# Nanobody substitutions against an ASCH domain-containing protein

The target was an ASCH domain-containing protein from the Terrabacteria group.

Target sequence: MAEAVILFKPCHVAPILARAKTQTRRLHVPFRWRVGAVHGCFTDMRRGARPFARVRILRRWSEPLGAISEADARAEGYGSREDYLRAFEEINRKAGAVDLGREVSCYEFELVEEG

Starting nanobody, numbered sequentially along the chain: QVQLVESGGGSVQAGGSLRLSCAASGYTSSIKIMGWFRQAPGKEREGVAALYIEVGIAYYADSVKGRFTVSLDNAKNTVYLQMNSLKPEDTALYYCAALDAYVIGPFYASNYQYWGQGTQVTVSA

A model of the two together, with the target as the first chain:
């Protein structure tokens, strides 16, 4: 059985590789990724695509989208809560209306070195 | 306390090339992202290219992708913008900018803390 992949926007690649982005929030319910699991990170699902990184899930939790702190927004790779929430809404617009009370699945992760 | 000085601007005919330089001085060890922006007369400033220093990853605006390349000379604390296959639409005042944090959105000018004075690039048909 193939491991689930994690899709990221191209703009997330450099911050992840720089270890500046260490969290991601997703609309999926229930949790899709387990603590301790390693996943390949991709920017597209084209045939033959290769992951730009591999990450291990360190912890997971759920919270309302609007509960994100300034520190967590920086862990998402953004300079502020406001910047993060604007970007989240843009990225997830196809999922329908997203309000601050919507529960999201939160993951903290670390890069896994190849080998 | 970072100072940025651009150079290398000038006039060229369409199809030509120019290389812009951005020399950084001061507390340059804090710089995480170097960006290039441009502003044509009557238009808003727009992001052109950005380089995430530590990881060496660059991002480009769609309008310049494949024609422009950003690079870094660590020894000289200088970032270059190589501009090939220049078009009249590339005519603008080009600015170098620096940001002391890793953030998503390298083309949002409001994220950048340090700016150069700009160097003019003019491309004639």
């Amino acid at each position: 059985m193939a491991e689930a992949v994690i899709l990221f926007k191209p703009c997330h690649v450099a911050p992840i590789l720089a270890r500046a982005k260490t969290q991601t929030r997703r609309l999926h319910v229930p949790f899709r990724w387990r603590v301790g699991a390693v996943h390949g990170c991709f920017t597209d699902m084209r045939r033959g695509a290769r992951p730009f990184a591999r990450v291990r899930i360190l912890r997971r939790w759920s919270e309302p989208l609007g509960a994100i702190s300034e520190a967590d927004a920086r862990a998402e790779g953004y300079g502020s809560r406001e910047d993060y929430l604007r970007a989240f809404e843009e990225i997830n617009r196809k999922a329908g209306a997203v309000d601050l009370g919507r529960e999201v699945s939160c993951y903290e992760f670390e890069l896994v070195e190849e080998g | 306390q970072v100072q940025l000085v651009e150079s290398g601007g000038g006039s060229v005919q369409a199809g030509g090339s120019l290389r812009l330089s951005c020399a950084a001085s001061g507390y340059t060890s804090s710089i995480k992202i170097m960006g290039w922006f441009r502003q044509a007369p009557g238009k808003e400033r727009e992001g052109v290219a950005a380089l995430y220093i530590e990881v060496g990853i660059a991002y480009y605006a769609d309008s310049v992708k494949g024609r422009f390349t950003v690079s870094l000379d660590n020894a000289k604390n200088t970032v270059y913008l190589q501009m090939n296959s220049l078009k009249p639409e590339d005519t603008a005042l080009y600015y170098c900018a620096a940001l002391d944090a890793y953030v998503i959105g390298p083309f949002y000018a409001s994220n950048y803390q340090y700016w150069g004075q700009g160097t003019q690039v003019t491309v004639s048909a």

All structures and binding effects here were computed, and only experiments could confirm them.

## CDR2 and CDR3 around target A14 and A18

In trial 1, introducing V55S into the starting design sharply reduced predicted binding. The CDR2 valine had rested against target A14, L17 and A18, and with serine the binder could not be placed reliably. A small polar side chain probably covered this nonpolar helix face poorly.

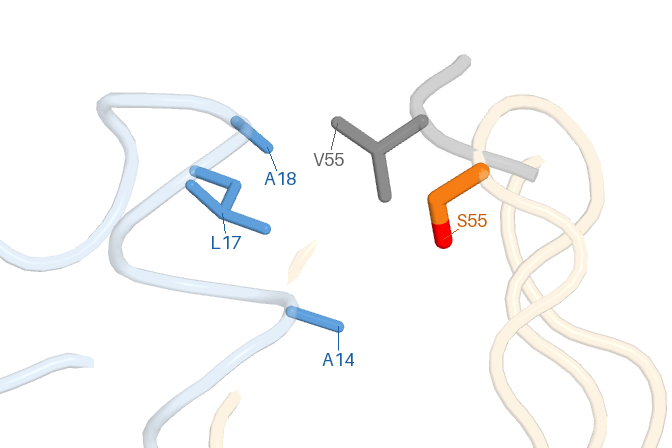
V55S beside target A14, L17 and A18, with the old side chain gray, the new one orange and target residues blue. In every panel, a dashed line is a polar contact in that particular model; the discussion ignores those that don't recur across predictions.

Y102F+F107M, both in CDR3, made predicted binding much weaker in trial 2. Binder Y102 had lain against target A18 and A20, while F107 had no consistent contact. The variant's placement was uncertain, and neither substitution could be blamed individually.

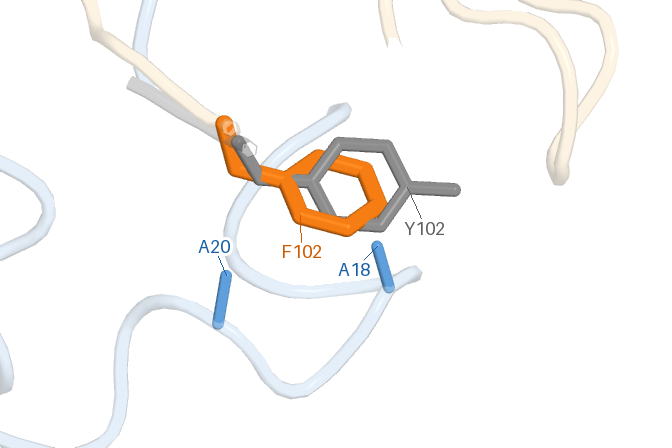
Y102F beside target A18 and A20.

Carrying Y52M+Y59I in trial 3, the binder was expected to attach far less firmly. Of these CDR2 tyrosines, Y52 had covered target A14 and P15, while Y59 had contacted P10, C11 and A14 and hydrogen-bonded to the backbone of P10 and A14. Isoleucine could not make those bonds, and no dependable binding mode emerged.

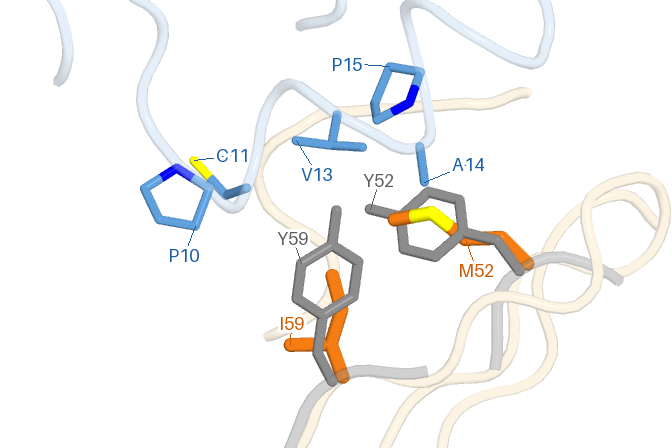
Y52M+Y59I near target P10, C11, A14 and P15.

In trial 4, Y59F+V103T seemed to hurt predicted binding badly and left the pose unresolved. Binder V103 had only grazed target G77, Y78 and G79. The missing hydroxyl at position 59 was therefore the likelier cause, although the pair did not prove it.

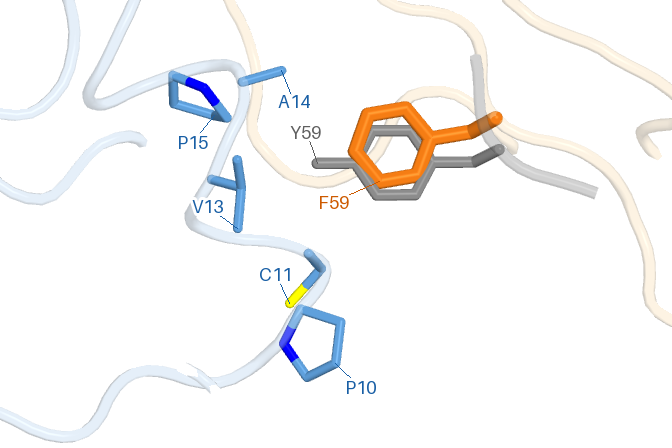
Y59F near target P10, C11, A14 and P15.

The computed effect of Y52L+Y59V in trial 5 was strongly unfavorable. Aliphatic side chains again replaced both rings and removed the hydrogen bond donor at position 59, and the binder found no clear placement. The starting design remained the best design so far.

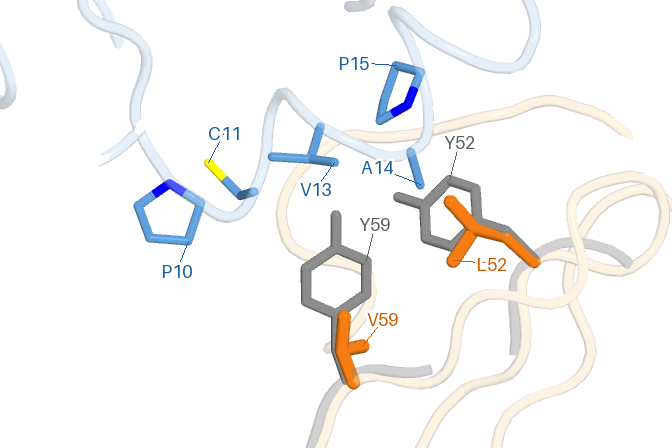
Y52L+Y59V laid onto the earlier design's pose, near target P10, C11, A14 and P15.

## CDR3 opposite target D83 and R86

When Y108R was introduced in trial 6, predicted binding improved greatly. The tyrosine had made no lasting contact, whereas arginine formed a salt bridge with target D83. Its long, charged side chain apparently gave CDR3 an extra hold, despite the like charge of target R86 nearby. This became the best design so far, and later trials built on it.

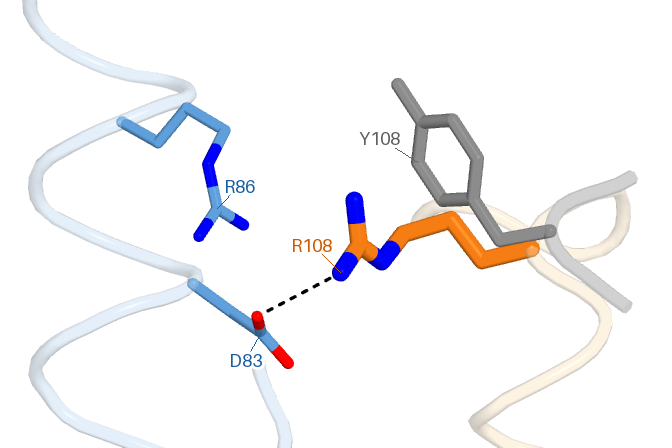
Y108R beside target D83 and R86.

## The target's A14 helix and G77 loop

Y52F+I57V made predicted binding much weaker in trial 7, with no trustworthy pose. Both binder residues had touched target A14, and Y52 also P15. Removing only a hydroxyl and a methyl group was chemically modest, and the contacts did not explain so large a loss.

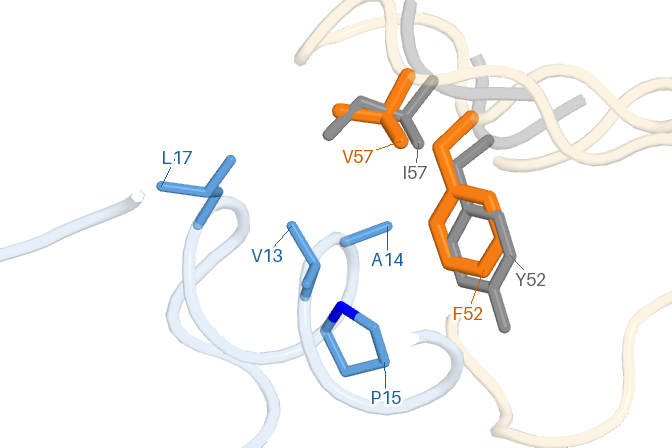
Y52F+I57V near target V13, A14, P15 and L17.

Carrying Y52S in trial 8, the binder was expected to hold far less firmly, and its position became uncertain. Serine offered a hydroxyl but no ring, suggesting that broad nonpolar coverage of target A14 and P15 was what mattered.

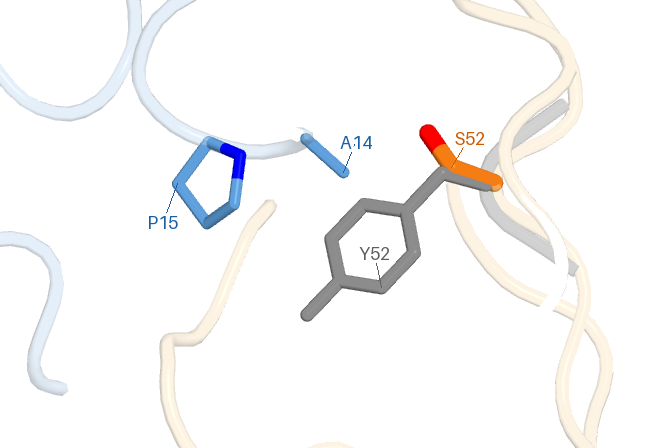
Y52S laid onto the earlier design's pose, beside target A14 and P15.

Y59V alone, in trial 9, appeared very damaging to modelled binding and gave no reliable complex. Valine lacked both the tyrosine's reach toward target P10 and C11 and its ability to hydrogen-bond to the helix backbone.

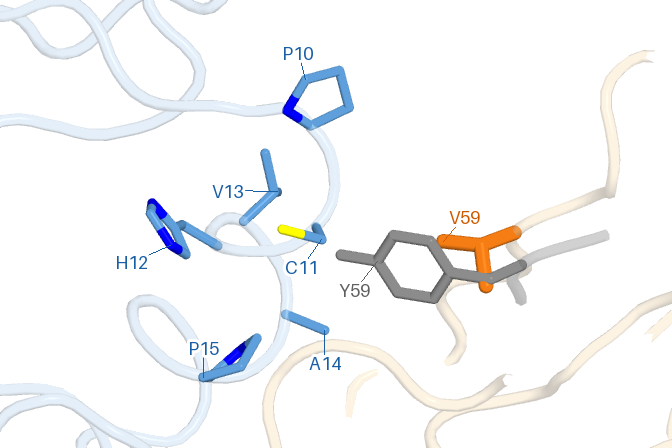
Y59V beside the target stretch from P10 to P15.

In trial 10, the predicted effect of I104Y was heavily unfavorable. This CDR3 isoleucine had nestled among target C11, H12, P15, G77 and Y78, with a main-chain hydrogen bond to G77. Tyrosine yielded no convincing pose, plausibly because its ring was too large for the space between helix and loop.

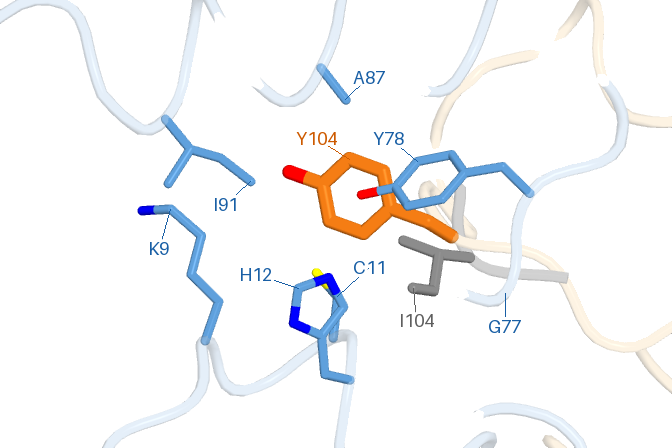
I104Y near target C11, H12, G77 and Y78.

When I57K+N111H was introduced in trial 11, predicted binding fell steeply and the pose was no longer well defined. Binder I57 had leaned on target A14, while N111 only brushed D83. Lysine may have suited the nonpolar alanine poorly, but its effect was not isolated.

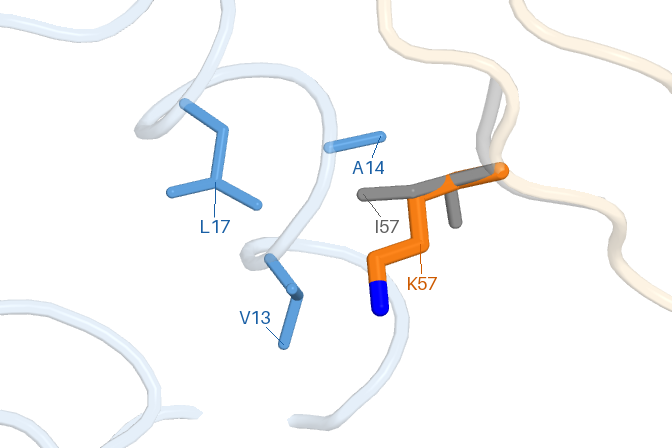
I57K near target V13, A14 and L17.

## CDR3 at the target's charged helix

R108F made predicted binding much weaker in trial 12. The salt bridge to target D83 disappeared, and phenylalanine, like the original tyrosine, found no stable partner. That supported a need for arginine's charge or reach, so R108 stayed.

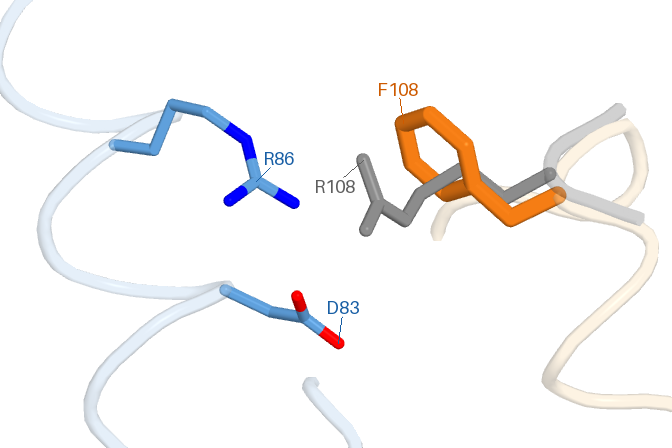
R108F beside target D83 and R86.

## CDR2 along the target's A14 helix

Carrying V55F in trial 13, the binder was expected to attach much less firmly and could not be positioned with confidence. Since serine had also fared badly, the patch at target A14, L17 and A18 seemed to prefer a side chain both nonpolar and compact.

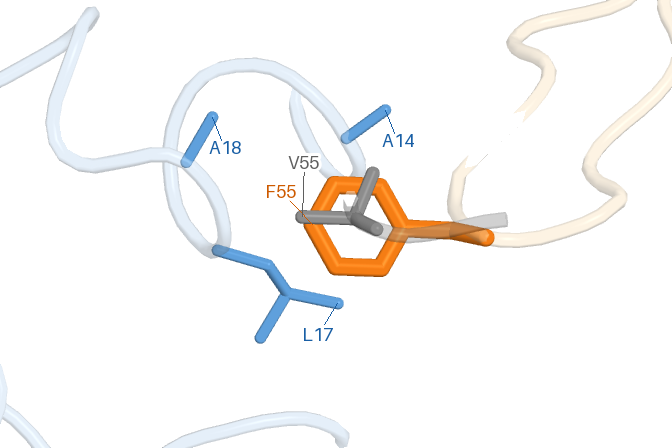
V55F beside target A14, L17 and A18.

Y59F on its own, in trial 14, seemed to hurt predicted binding severely, leaving no settled pose. Only the hydroxyl was removed, which made this the clearest evidence that hydrogen bonding to the backbone of target P10 and A14 mattered.

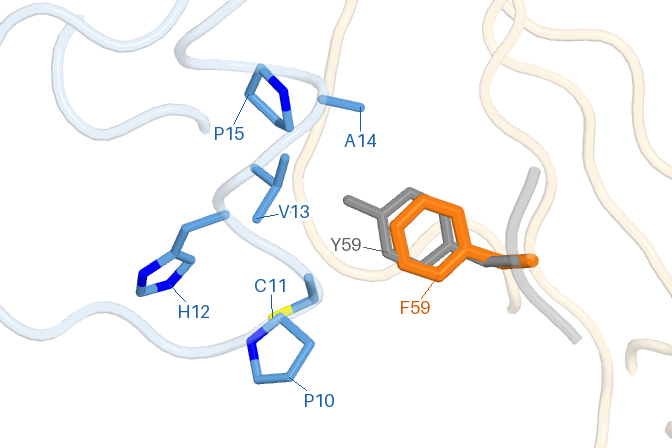
Y59F beside the target stretch from P10 to P15.

## CDR3 around target P15 and Y78, and neighboring CDR2

The computed effect of I104V in trial 15 was favorable. Valine kept the contacts with target C11, H12, P15, G77 and Y78 and the main-chain bond to G77, although binder V55 lost touch with target A14. The contacts did not explain the gain, but a smaller side chain may have fitted more easily. I104V joined Y108R in the best design so far.

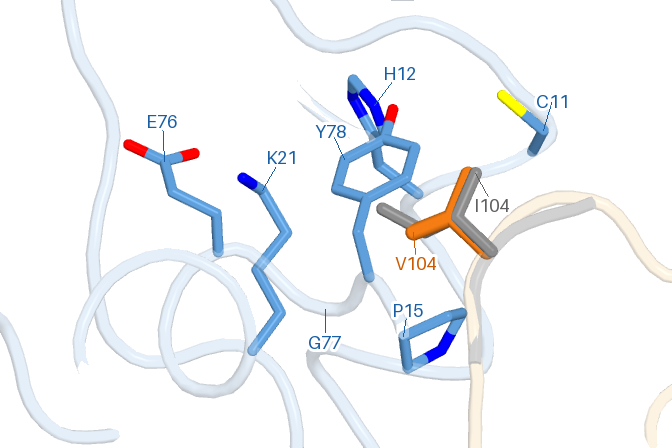
I104V among target C11, H12, P15, G77 and Y78.

When V55F+V103H was introduced in trial 16, predicted binding declined sharply. Binder F55 reached target A14 as well as L17 and A18, and H103 went from glancing contacts to resting on target Y78 and hydrogen-bonding to D83. Binder Y102 and P106 also picked up target P15 and C11, respectively. However, binder Y59 lost its hydrogen bond and packing with target A14, and V104 lost C11. The new contacts apparently did not make up for disturbing the established ones.

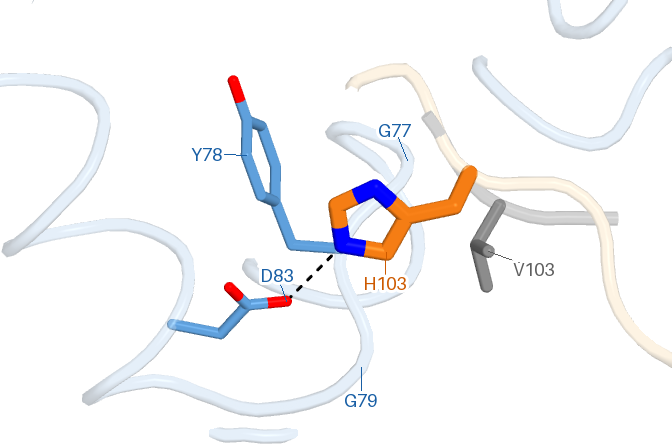
V103H near target G77, Y78, G79 and D83.

Y102I+G105E made predicted binding stronger in trial 17. Binder I102 lay against target P15 and A20, where the tyrosine had touched A18 and A20. Binder G105 had made no consistent contact, but glutamate rested on target Y78 and formed a salt bridge with R86. Elsewhere, binder V55 regained target A14 and V104 lost C11. Either the nonpolar fit or the charge pairing could have helped, and both substitutions entered the best design so far.

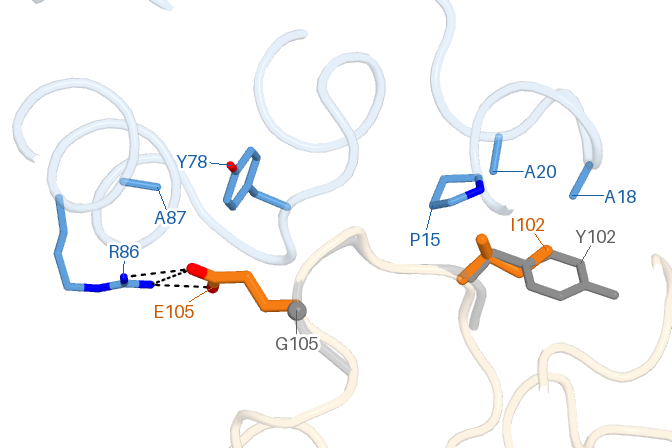
Y102I+G105E near target P15, A18, A20, Y78 and R86.

Carrying Y52F in trial 18, the binder was expected to attach about as firmly as before. Phenylalanine covered target A14 and P15 as tyrosine had, so the hydroxyl looked dispensable here. This cast suspicion on I57V in trial 7, though the surrounding design had since changed. Y52 was retained.

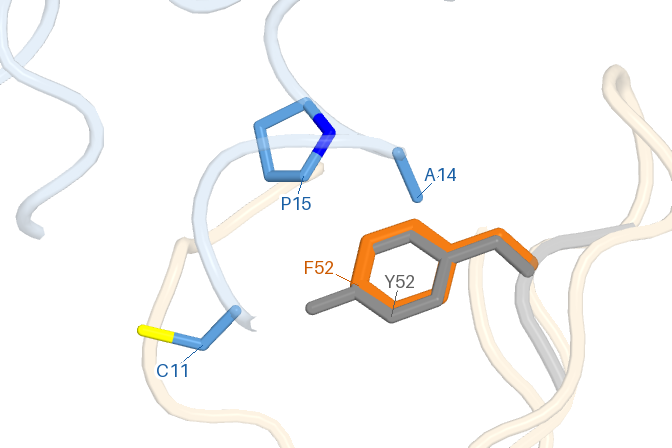
Y52F near target C11, A14 and P15.

## What the target wants from a binder

The best design overall carried Y102I+I104V+G105E+Y108R. It had a confidently modelled interface and was predicted to bind far better than the starting nanobody.

Final sequence: QVQLVESGGGSVQAGGSLRLSCAASGYTSSIKIMGWFRQAPGKEREGVAALYIEVGIAYYADSVKGRFTVSLDNAKNTVYLQMNSLKPEDTALYYCAALDAIVVEPFRASNYQYWGQGTQVTVSA

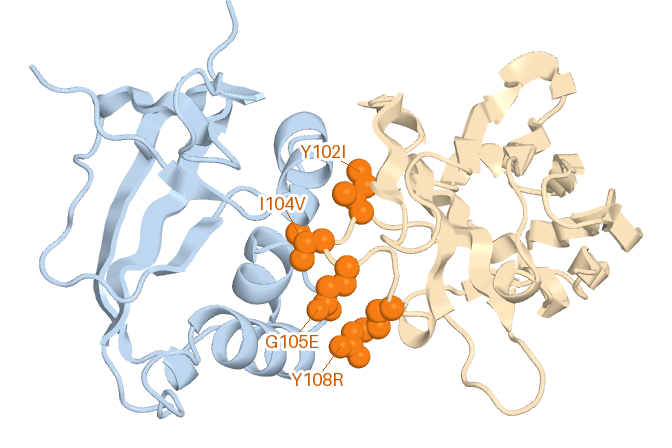
The final complex, with the target pale blue, the binder pale orange and side chains that differ from the start shown as orange spheres.

Along the target helix around A14, the predictions favored an aromatic ring at binder position 52, compact nonpolar valine at 55 and tyrosine at 59, whose hydroxyl could reach the backbone. Isoleucine at 57 was the safest choice, although it was never replaced alone.

In CDR3, they favored a small branched side chain at 104, between target P15 and the G77–Y78 loop, with its main-chain bond intact. Isoleucine at 102 and glutamate at 105, facing target P15 and R86 respectively, were supported only as a pair. Arginine at 108 gave the largest predicted gain, but in the final model it lay against the like-charged target R86 without its D83 salt bridge, so its precise role remained uncertain.

The predictions argued against serine at binder position 52 or 55, bulky rings at 55 or 104, an aromatic residue at 108 and any loss of the Y59 hydroxyl.